Designing a minibinder against a Nocardioides nitrate/nitrite sensor protein

An arginine stands out from an alanine-rich helix on the target, a nitrate/nitrite sensor protein from Nocardioides. Beside that helix runs an exposed strand edge, with aspartates nearby.

Target sequence, possibly a single domain of the protein: MRTQAGSSESLGAAIAALARHLSDVSGMPIAVTADERTSRLRHEVEAELLRIAQEAMNNAVRHSKASVIDVHCRVHAPSAEIVVTDDGRGLQPARRDSHGLSIMRERAALIGGVLEVGPGEGGGTRVSVRVGDSSRLPTDLPSAPPTPKDRIDA

Starting minibinder, 69 residues: MSELERLFRRFIRALRELKRYPEVRREADELERQLRRVYRRGEGSAETTFPMPDGSRRLFALAIRPLPQ

A model of the two together, with the target as the first chain:
Amino acid sequence: MRTQAGSSESLGAAIAALARHLSDVSGMPIAVTADERTSRLRHEVEAELLRIAQEAMNNAVRHSKASVIDVHCRVHAPSAEIVVTDDGRGLQPARRDSHGLSIMRERAALIGGVLEVGPGEGGGTRVSVRVGDSSRLPTDLPSAPPTPKDRIDA
Amino acid sequence: MSELERLFRRFIRALRELKRYPEVRREADELERQLRRVYRRGEGSAETTFPMPDGSRRLFALAIRPLPQ
Repeated sequence: MRTQAGSSESLGAAIAALARHLSDVSGMPIAVTADERTSRLRHEVEAELLRIAQEAMNNAVRHSKASVIDVHCRVHAPSAEIVVTDDGRGLQPARRDSHGLSIMRERAALIGGVLEVGPGEGGGTRVSVRVGDSSRLPTDLPSAPPTPKDRIDA
Repeated sequence: MSELERLFRRFIRALRELKRYPEVRREADELERQLRRVYRRGEGSAETTFPMPDGSRRLFALAIRPLPQ
């Protein structure tokens, strides 16, 4: 399968198009905001992030009983974050090994990212994925007790 | 219907802050009108991407559809 339109538009725009489609077919109001610099993530990273966002929105539509879904996307290459939040009934049960959550975590790991799932501020579920959150390490070869931080606190 | 209203008010507030930038003010005014129309009718969609003076792009999108019959 080939998707040239998806590779030419920004990640935020692709998420908004998915949200519009899901809202059209489900009746769920979906809001999307994005804050993106002009530098693009690698195509593989964008593709996986889009798949994670799609699965998170699908889960919210299917399972949340929410009245609204709120999606935020930030792309400051090489880092990015997508957050999908609903105001529904929340994740149940909280520690079960769901098929969709496991797949999303595996996809996040493939691109060096981290998936987090937890309660949303409106009482529903918050799913976030972050990539490229590396901090510069202060040293290559420790001989004094170097800290993981880039400096010593007073 | 307080969560959708809170989100809508948040969008309107963010758009009004964007109007401080002359480069995007007219488009922000237009999107605000479209968002109010979509919210009032409870149906439709509105979306705009704003190129910001600092080189970033800000996207706002809202889609609302009545529950299926």

The binder lays its second strand along the target's strand edge and rests its first helix on the adjoining sheet. All structures here are computed, and every verdict on binding is a prediction from a modelled interface, not a measurement. Each variant makes one swap in the template, the best binder so far, and is compared with it.

1. Is predicted binding increased, decreased or unchanged by swapping glutamate 3 to lysine? Decreased. This residue in the binder's first helix lies against the target's Asp87 before and after. A positive charge might seem to suit an aspartate, but no salt bridge forms, and the contacts leave the decline unexplained. Glu3 stays.

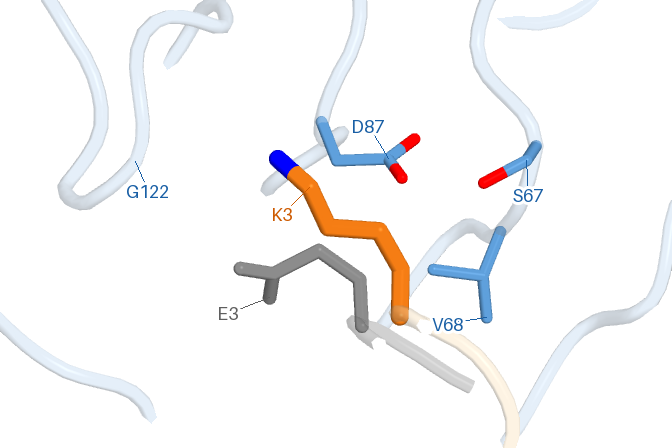
Glutamate 3 to lysine near the target's Ser67, Val68 and Asp87, with the old side chain gray, the new one orange and target residues blue. In every panel, a dashed line is a polar contact in that particular model; the text counts only contacts that most of the models share.

2. Would swapping arginine 65 to alanine disrupt predicted binding? No, it enhances it. In the loop after the binder's second strand, Arg65 touches the target's Gly27 and forms a salt bridge with Asp24. Ala65 still touches Asp24, and its backbone hydrogen-bonds to the target's Ser23, while binder Arg58 leaves target Asp35. A small residue may let the loop settle closer, outweighing an exposed salt bridge. Ala65 joins the template.

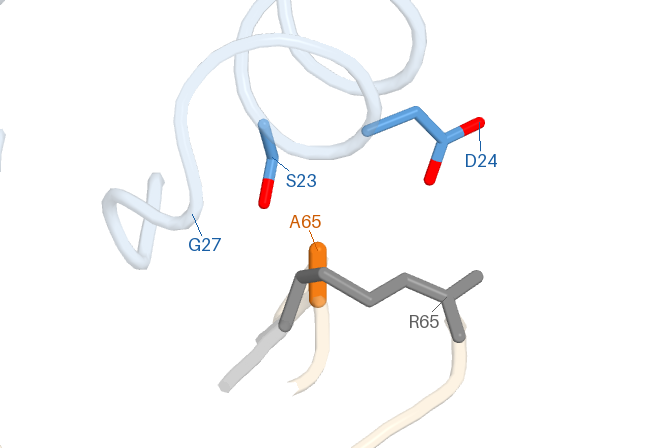
Arginine 65 to alanine, with the target's Ser23, Asp24 and Gly27.

3. In the model, does swapping arginine 10 to histidine tighten or loosen the complex? It loosens it greatly. Arg10 reaches from the first helix to form a salt bridge with the target's Asp70, whereas His10 makes no lasting contact. Histidine, shorter and mostly uncharged, probably cannot serve the aspartate from here. Arg10 is kept.

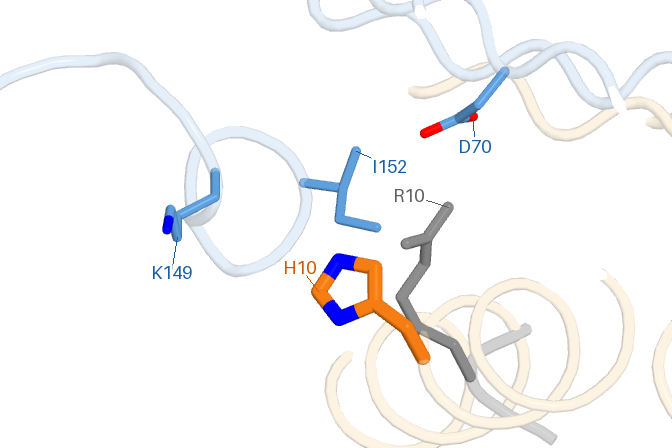
Arginine 10 to histidine, with the target's Asp70, Lys149 and Ile152.

4. Is the glutamate 47 to lysine variant likely to gain or lose affinity? It is predicted to lose a great deal. Glu47, on the binder's first strand, pairs with the target's Arg20, while Lys47 only grazes target Ala16. Binder Arg58 regains target Asp35, but Ala65 loses its hydrogen bond to target Ser23. Replacing attraction to Arg20 with repulsion is the likely cause. Glu47 remains.

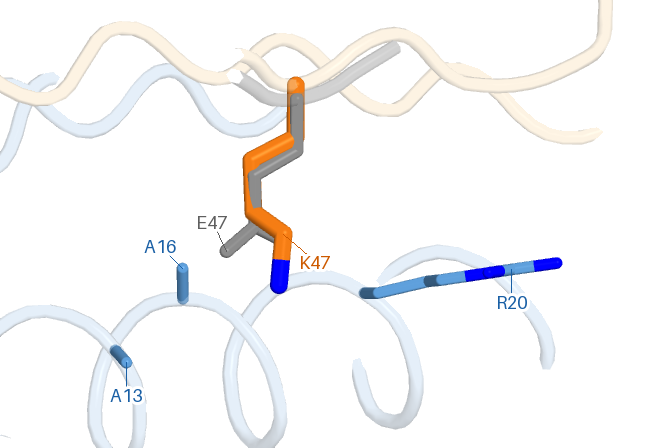
Glutamate 47 to lysine, with the target's Ala13, Ala16 and Arg20.

5. What does swapping glutamate 3 to alanine do to computed affinity? Affinity increases. Ala3 keeps the contact with the target's Asp87, and binder Ser56 now rests against target Arg37. Removing an acid beside an aspartate may help, but since lysine fares worse than glutamate, small size probably matters too. Ala3 is carried forward.

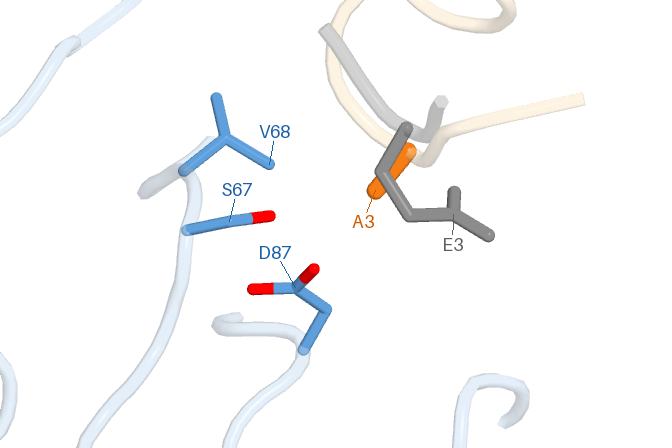
Glutamate 3 to alanine, with the target's Ser67, Val68 and Asp87.

6. Does swapping arginine 40 to lysine sacrifice predicted binding strength? No, strength is about the same. This position is in the binder's second helix, where neither side chain keeps any contact with the target, and the swap preserves the positive charge. The template retains Arg40.

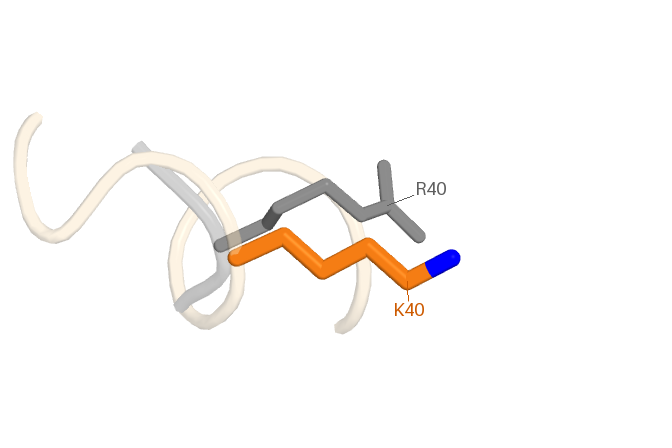
Arginine 40 to lysine, with no target residue near enough to draw.

7. Does swapping alanine 65 to serine increase modelled binding, decrease it or leave it unchanged? It is essentially unchanged. Ala65 lies against the target's Asp24, and Ser65 against Gly27 instead. The added hydroxyl finds no hydrogen-bond partner on the target, so one light contact seems to replace another. Ala65 stays.

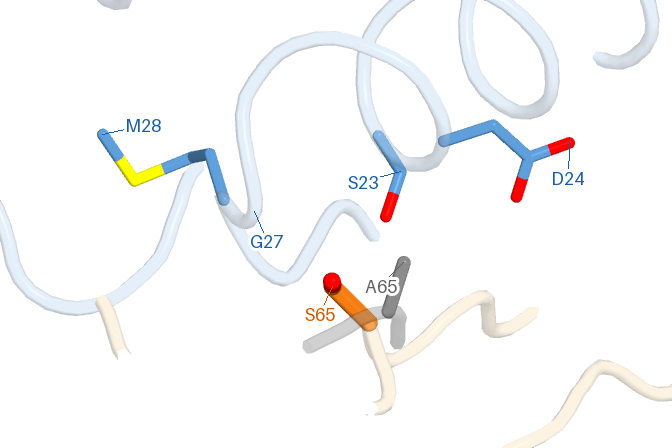
Alanine 65 to serine, with the target's Ser23, Asp24, Gly27 and Met28.

8. Would swapping leucine 4 to tyrosine disrupt binding in the model? Yes, severely. Both residues sit in the first helix against the target's Pro29, so the contacts alone do not account for the loss. A rigid ring with a polar tip may fit this spot less well than a compact, branched side chain. Leu4 is retained.

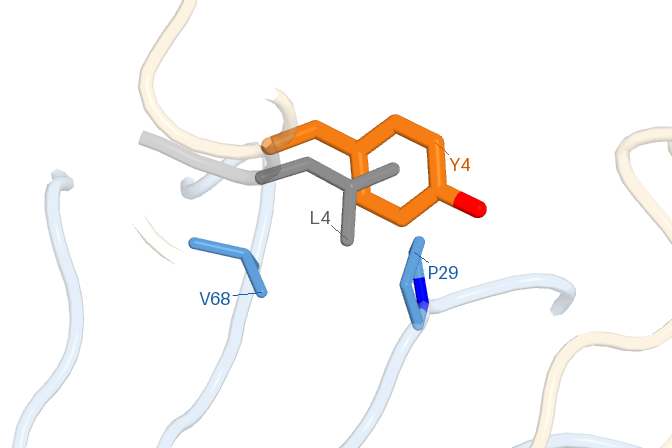
Leucine 4 to tyrosine, with the target's Pro29 and Val68.

9. Does swapping phenylalanine 60 to proline tighten or loosen the computed complex? It loosens it greatly, and the variant cannot be placed reliably on the target. Phe60 covers the target's Thr33 from the middle of the binder's second strand. Proline removes that ring, lacks a backbone NH and restricts the chain's shape, so it probably distorts the strand that pairs with the target. Phe60 remains.

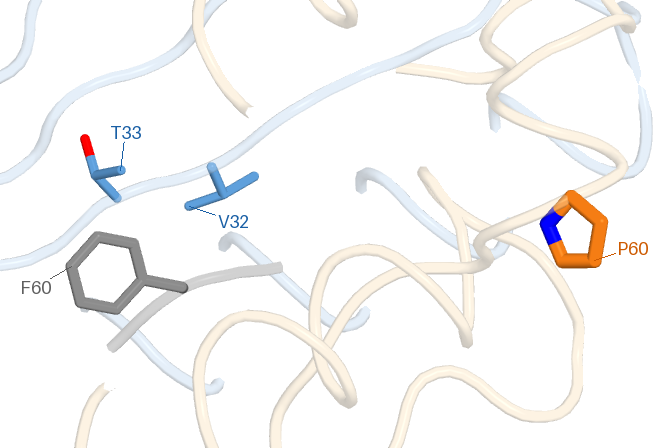
Phenylalanine 60 to proline, laid onto the template's pose, with the target's Val32 and Thr33.

10. Should the leucine 59 to lysine variant gain or lose affinity? It is expected to lose heavily. Leu59, on the second strand, nestles among the target's Ala13, Ala16, Val32 and Ala34. Lys59 keeps the backbone hydrogen bond to Ala34 and the alanine contacts, but trades Val32 for Gly12. This nonpolar hollow seems to offer a charged side chain no partner. Leu59 is kept.

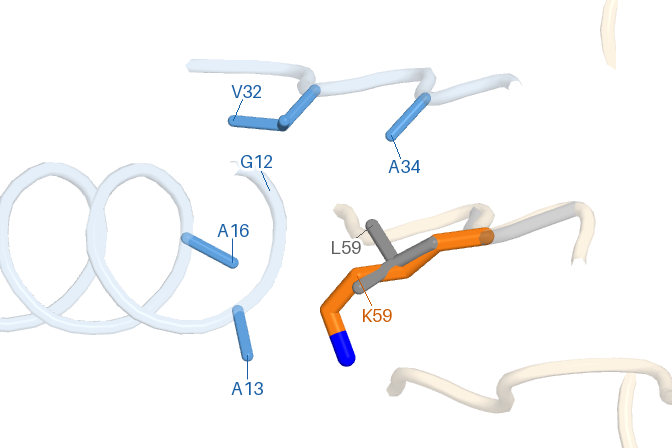
Leucine 59 to lysine, with the target's Gly12, Ala13, Ala16, Val32 and Ala34.

11. How does swapping serine 45 to aspartate affect predicted affinity? Affinity decreases sharply. Ser45, on the first strand, only brushes the target's Arg20, whereas Asp45 presses against it and forms a salt bridge. The contacts suggest a gain and so do not explain the result. Possibly a second acid close to binder Glu47 costs more in repulsion and lost hydration than it returns. Ser45 stays.

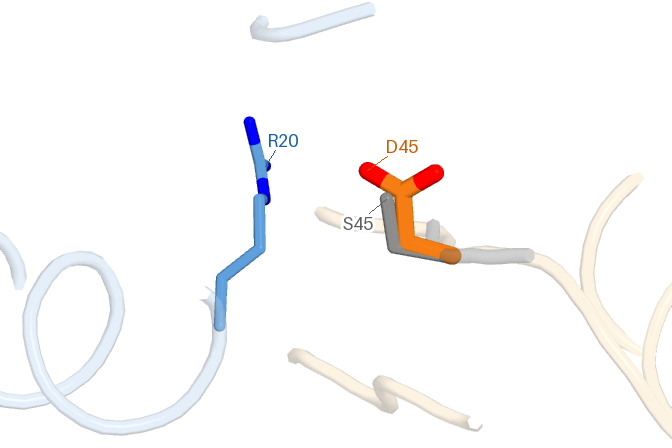
Serine 45 to aspartate, with the target's Arg20.

12. Does swapping isoleucine 64 to methionine sacrifice modelled binding strength? No, strength improves. Both side chains lie against the target's Pro29 from the loop just past the second strand, so no new partner explains the gain. Methionine is unbranched and flexible, and may mould itself better to the proline ring. Met64 enters the template.

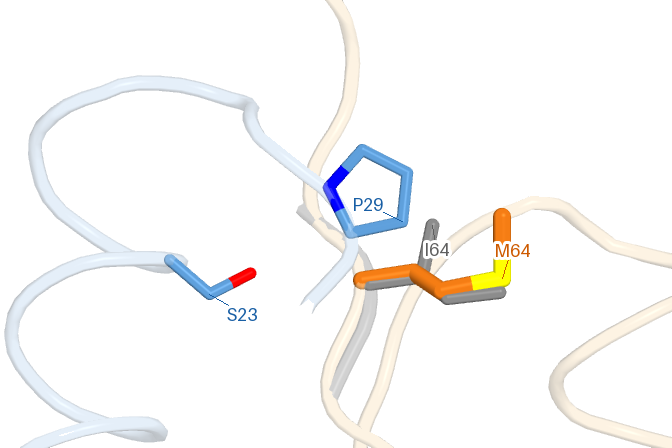
Isoleucine 64 to methionine, with the target's Ser23 and Pro29.

13. Is computed binding increased, decreased or unchanged by swapping leucine 7 to histidine? Roughly unchanged. Leu7, in the first helix, touches the target's Ala31 and Asp70. His7 exchanges Ala31 for Val68 and hydrogen-bonds to Asp70, while binder Arg10 loses its salt bridge to that aspartate. The gains and losses appear to cancel, with one polar partner for Asp70 replacing another. The template keeps Leu7.

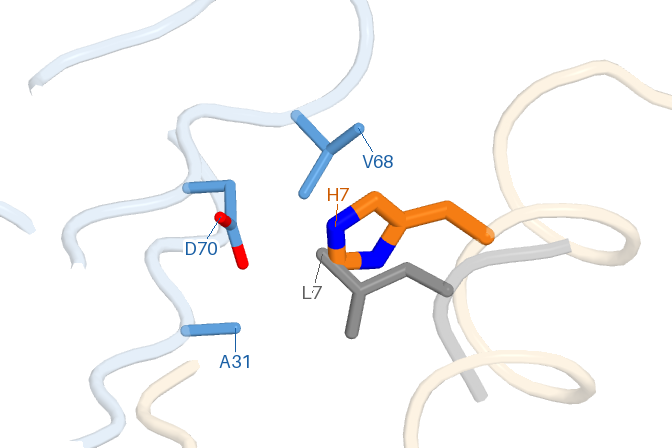
Leucine 7 to histidine, with the target's Ala31, Val68 and Asp70.

14. Would swapping proline 66 to leucine disrupt predicted binding? Yes, badly, and the model finds no dependable pose for the variant. Pro66, in the binder's final loop, makes only glancing contact with the target's Gly27. Its value may lie in stiffening the loop and positioning its neighbours. Pro66 remains.

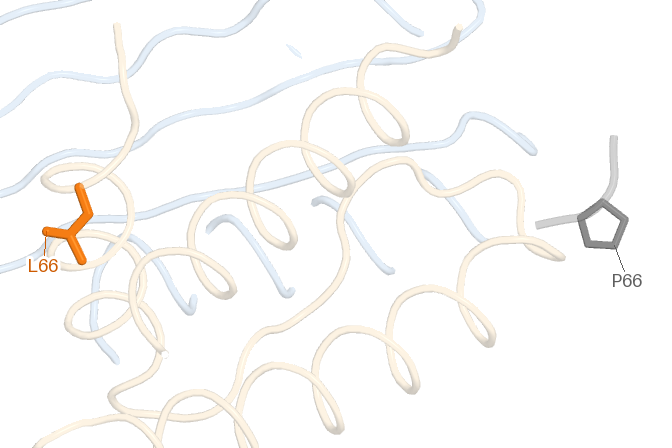
Proline 66 to leucine, laid onto the template's pose, with no target residue near enough to draw.

15. In the model, does swapping leucine 59 to phenylalanine tighten or loosen the complex? It loosens it greatly. Phe59 retains leucine's contacts with the target's Ala16, Val32 and Ala34, including the backbone hydrogen bond, but loses Ala13. With lysine also faring poorly, the hollow seems to demand leucine's shape as well as its nonpolar character. Leu59 stays.

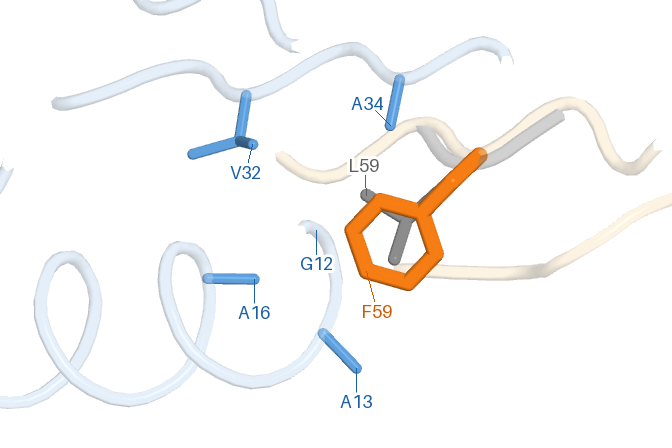
Leucine 59 to phenylalanine, with the target's Gly12, Ala13, Ala16, Val32 and Ala34.

16. Is the alanine 65 to tyrosine variant predicted to gain or lose affinity? Likely neither; affinity probably holds. In the current template, Ala65 just skims the target's Ser23, Asp24 and Gly27, while Tyr65 lies firmly against Ser23 and Asp24. Binder Leu67 gains target Ser26, and binder Ser45 loses target Arg20. A ring fits here, so the earlier gain from removing arginine is probably not about size alone. Ala65 is retained.

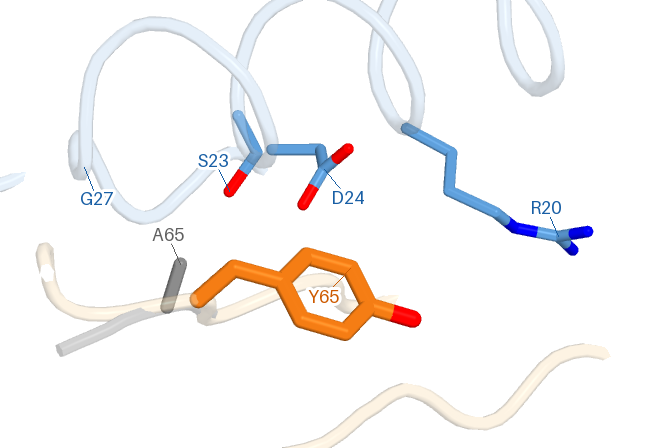
Alanine 65 to tyrosine, with the target's Arg20, Ser23, Asp24 and Gly27.

17. What is the effect of swapping leucine 4 to methionine on predicted affinity? Affinity decreases. Leu4 now spans the target's Pro29 and Val68, but Met4 touches only Val68. Methionine and tyrosine each contact just one of the pair, which suggests that leucine's branched shape suits the space between them. Leu4 is kept.

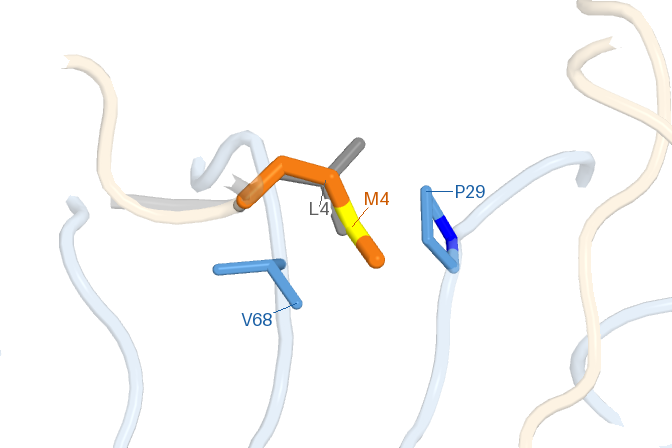
Leucine 4 to methionine, with the target's Pro29 and Val68.

The best design is the variant from paragraph 12, combining arginine 65 to alanine, glutamate 3 to alanine and isoleucine 64 to methionine. It is predicted to bind far better than the starting design, and its interface is modelled with confidence.

Final sequence: MSALERLFRRFIRALRELKRYPEVRREADELERQLRRVYRRGEGSAETTFPMPDGSRRLFALAMAPLPQ

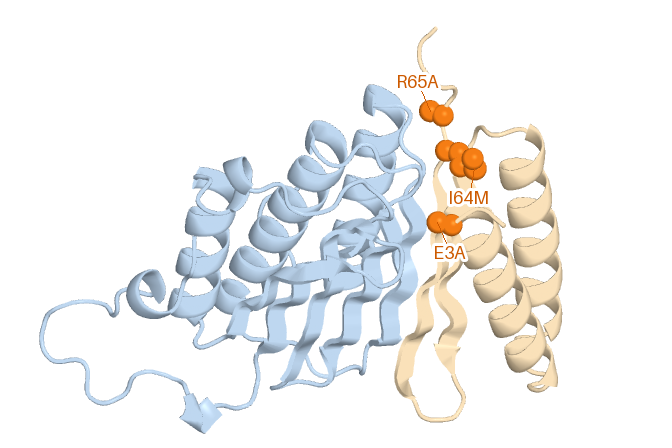
The final complex, with the target pale blue, the binder pale orange and the side chains that differ from the start as orange spheres.

The predictions favor a binder built around an intact edge strand, with the backbones of Arg57, Leu59, Ala61 and Ala63 hydrogen-bonded to the target's Glu36, Ala34, Val32 and Ile30. They favor nonpolar side chains of the right shape: Leu59 in the alanine-lined hollow, Leu4 across the target's Pro29 and Val68, Met64 on Pro29, and Phe60 over Thr33. The target's Arg20 is best served by binder Glu47 with a neutral Ser45 alongside, and its Asp70 by binder Arg10, although histidine at position 7 appears able to take over that role.

At the margins, the models prefer alanine at binder position 3, an uncharged residue at 65, where alanine, serine and tyrosine perform alike, and proline at 66. They argue against proline in the pairing strand, a charge or ring at 59, tyrosine or methionine at 4, histidine in place of Arg10, a positive charge at 47 and an extra acid at 45.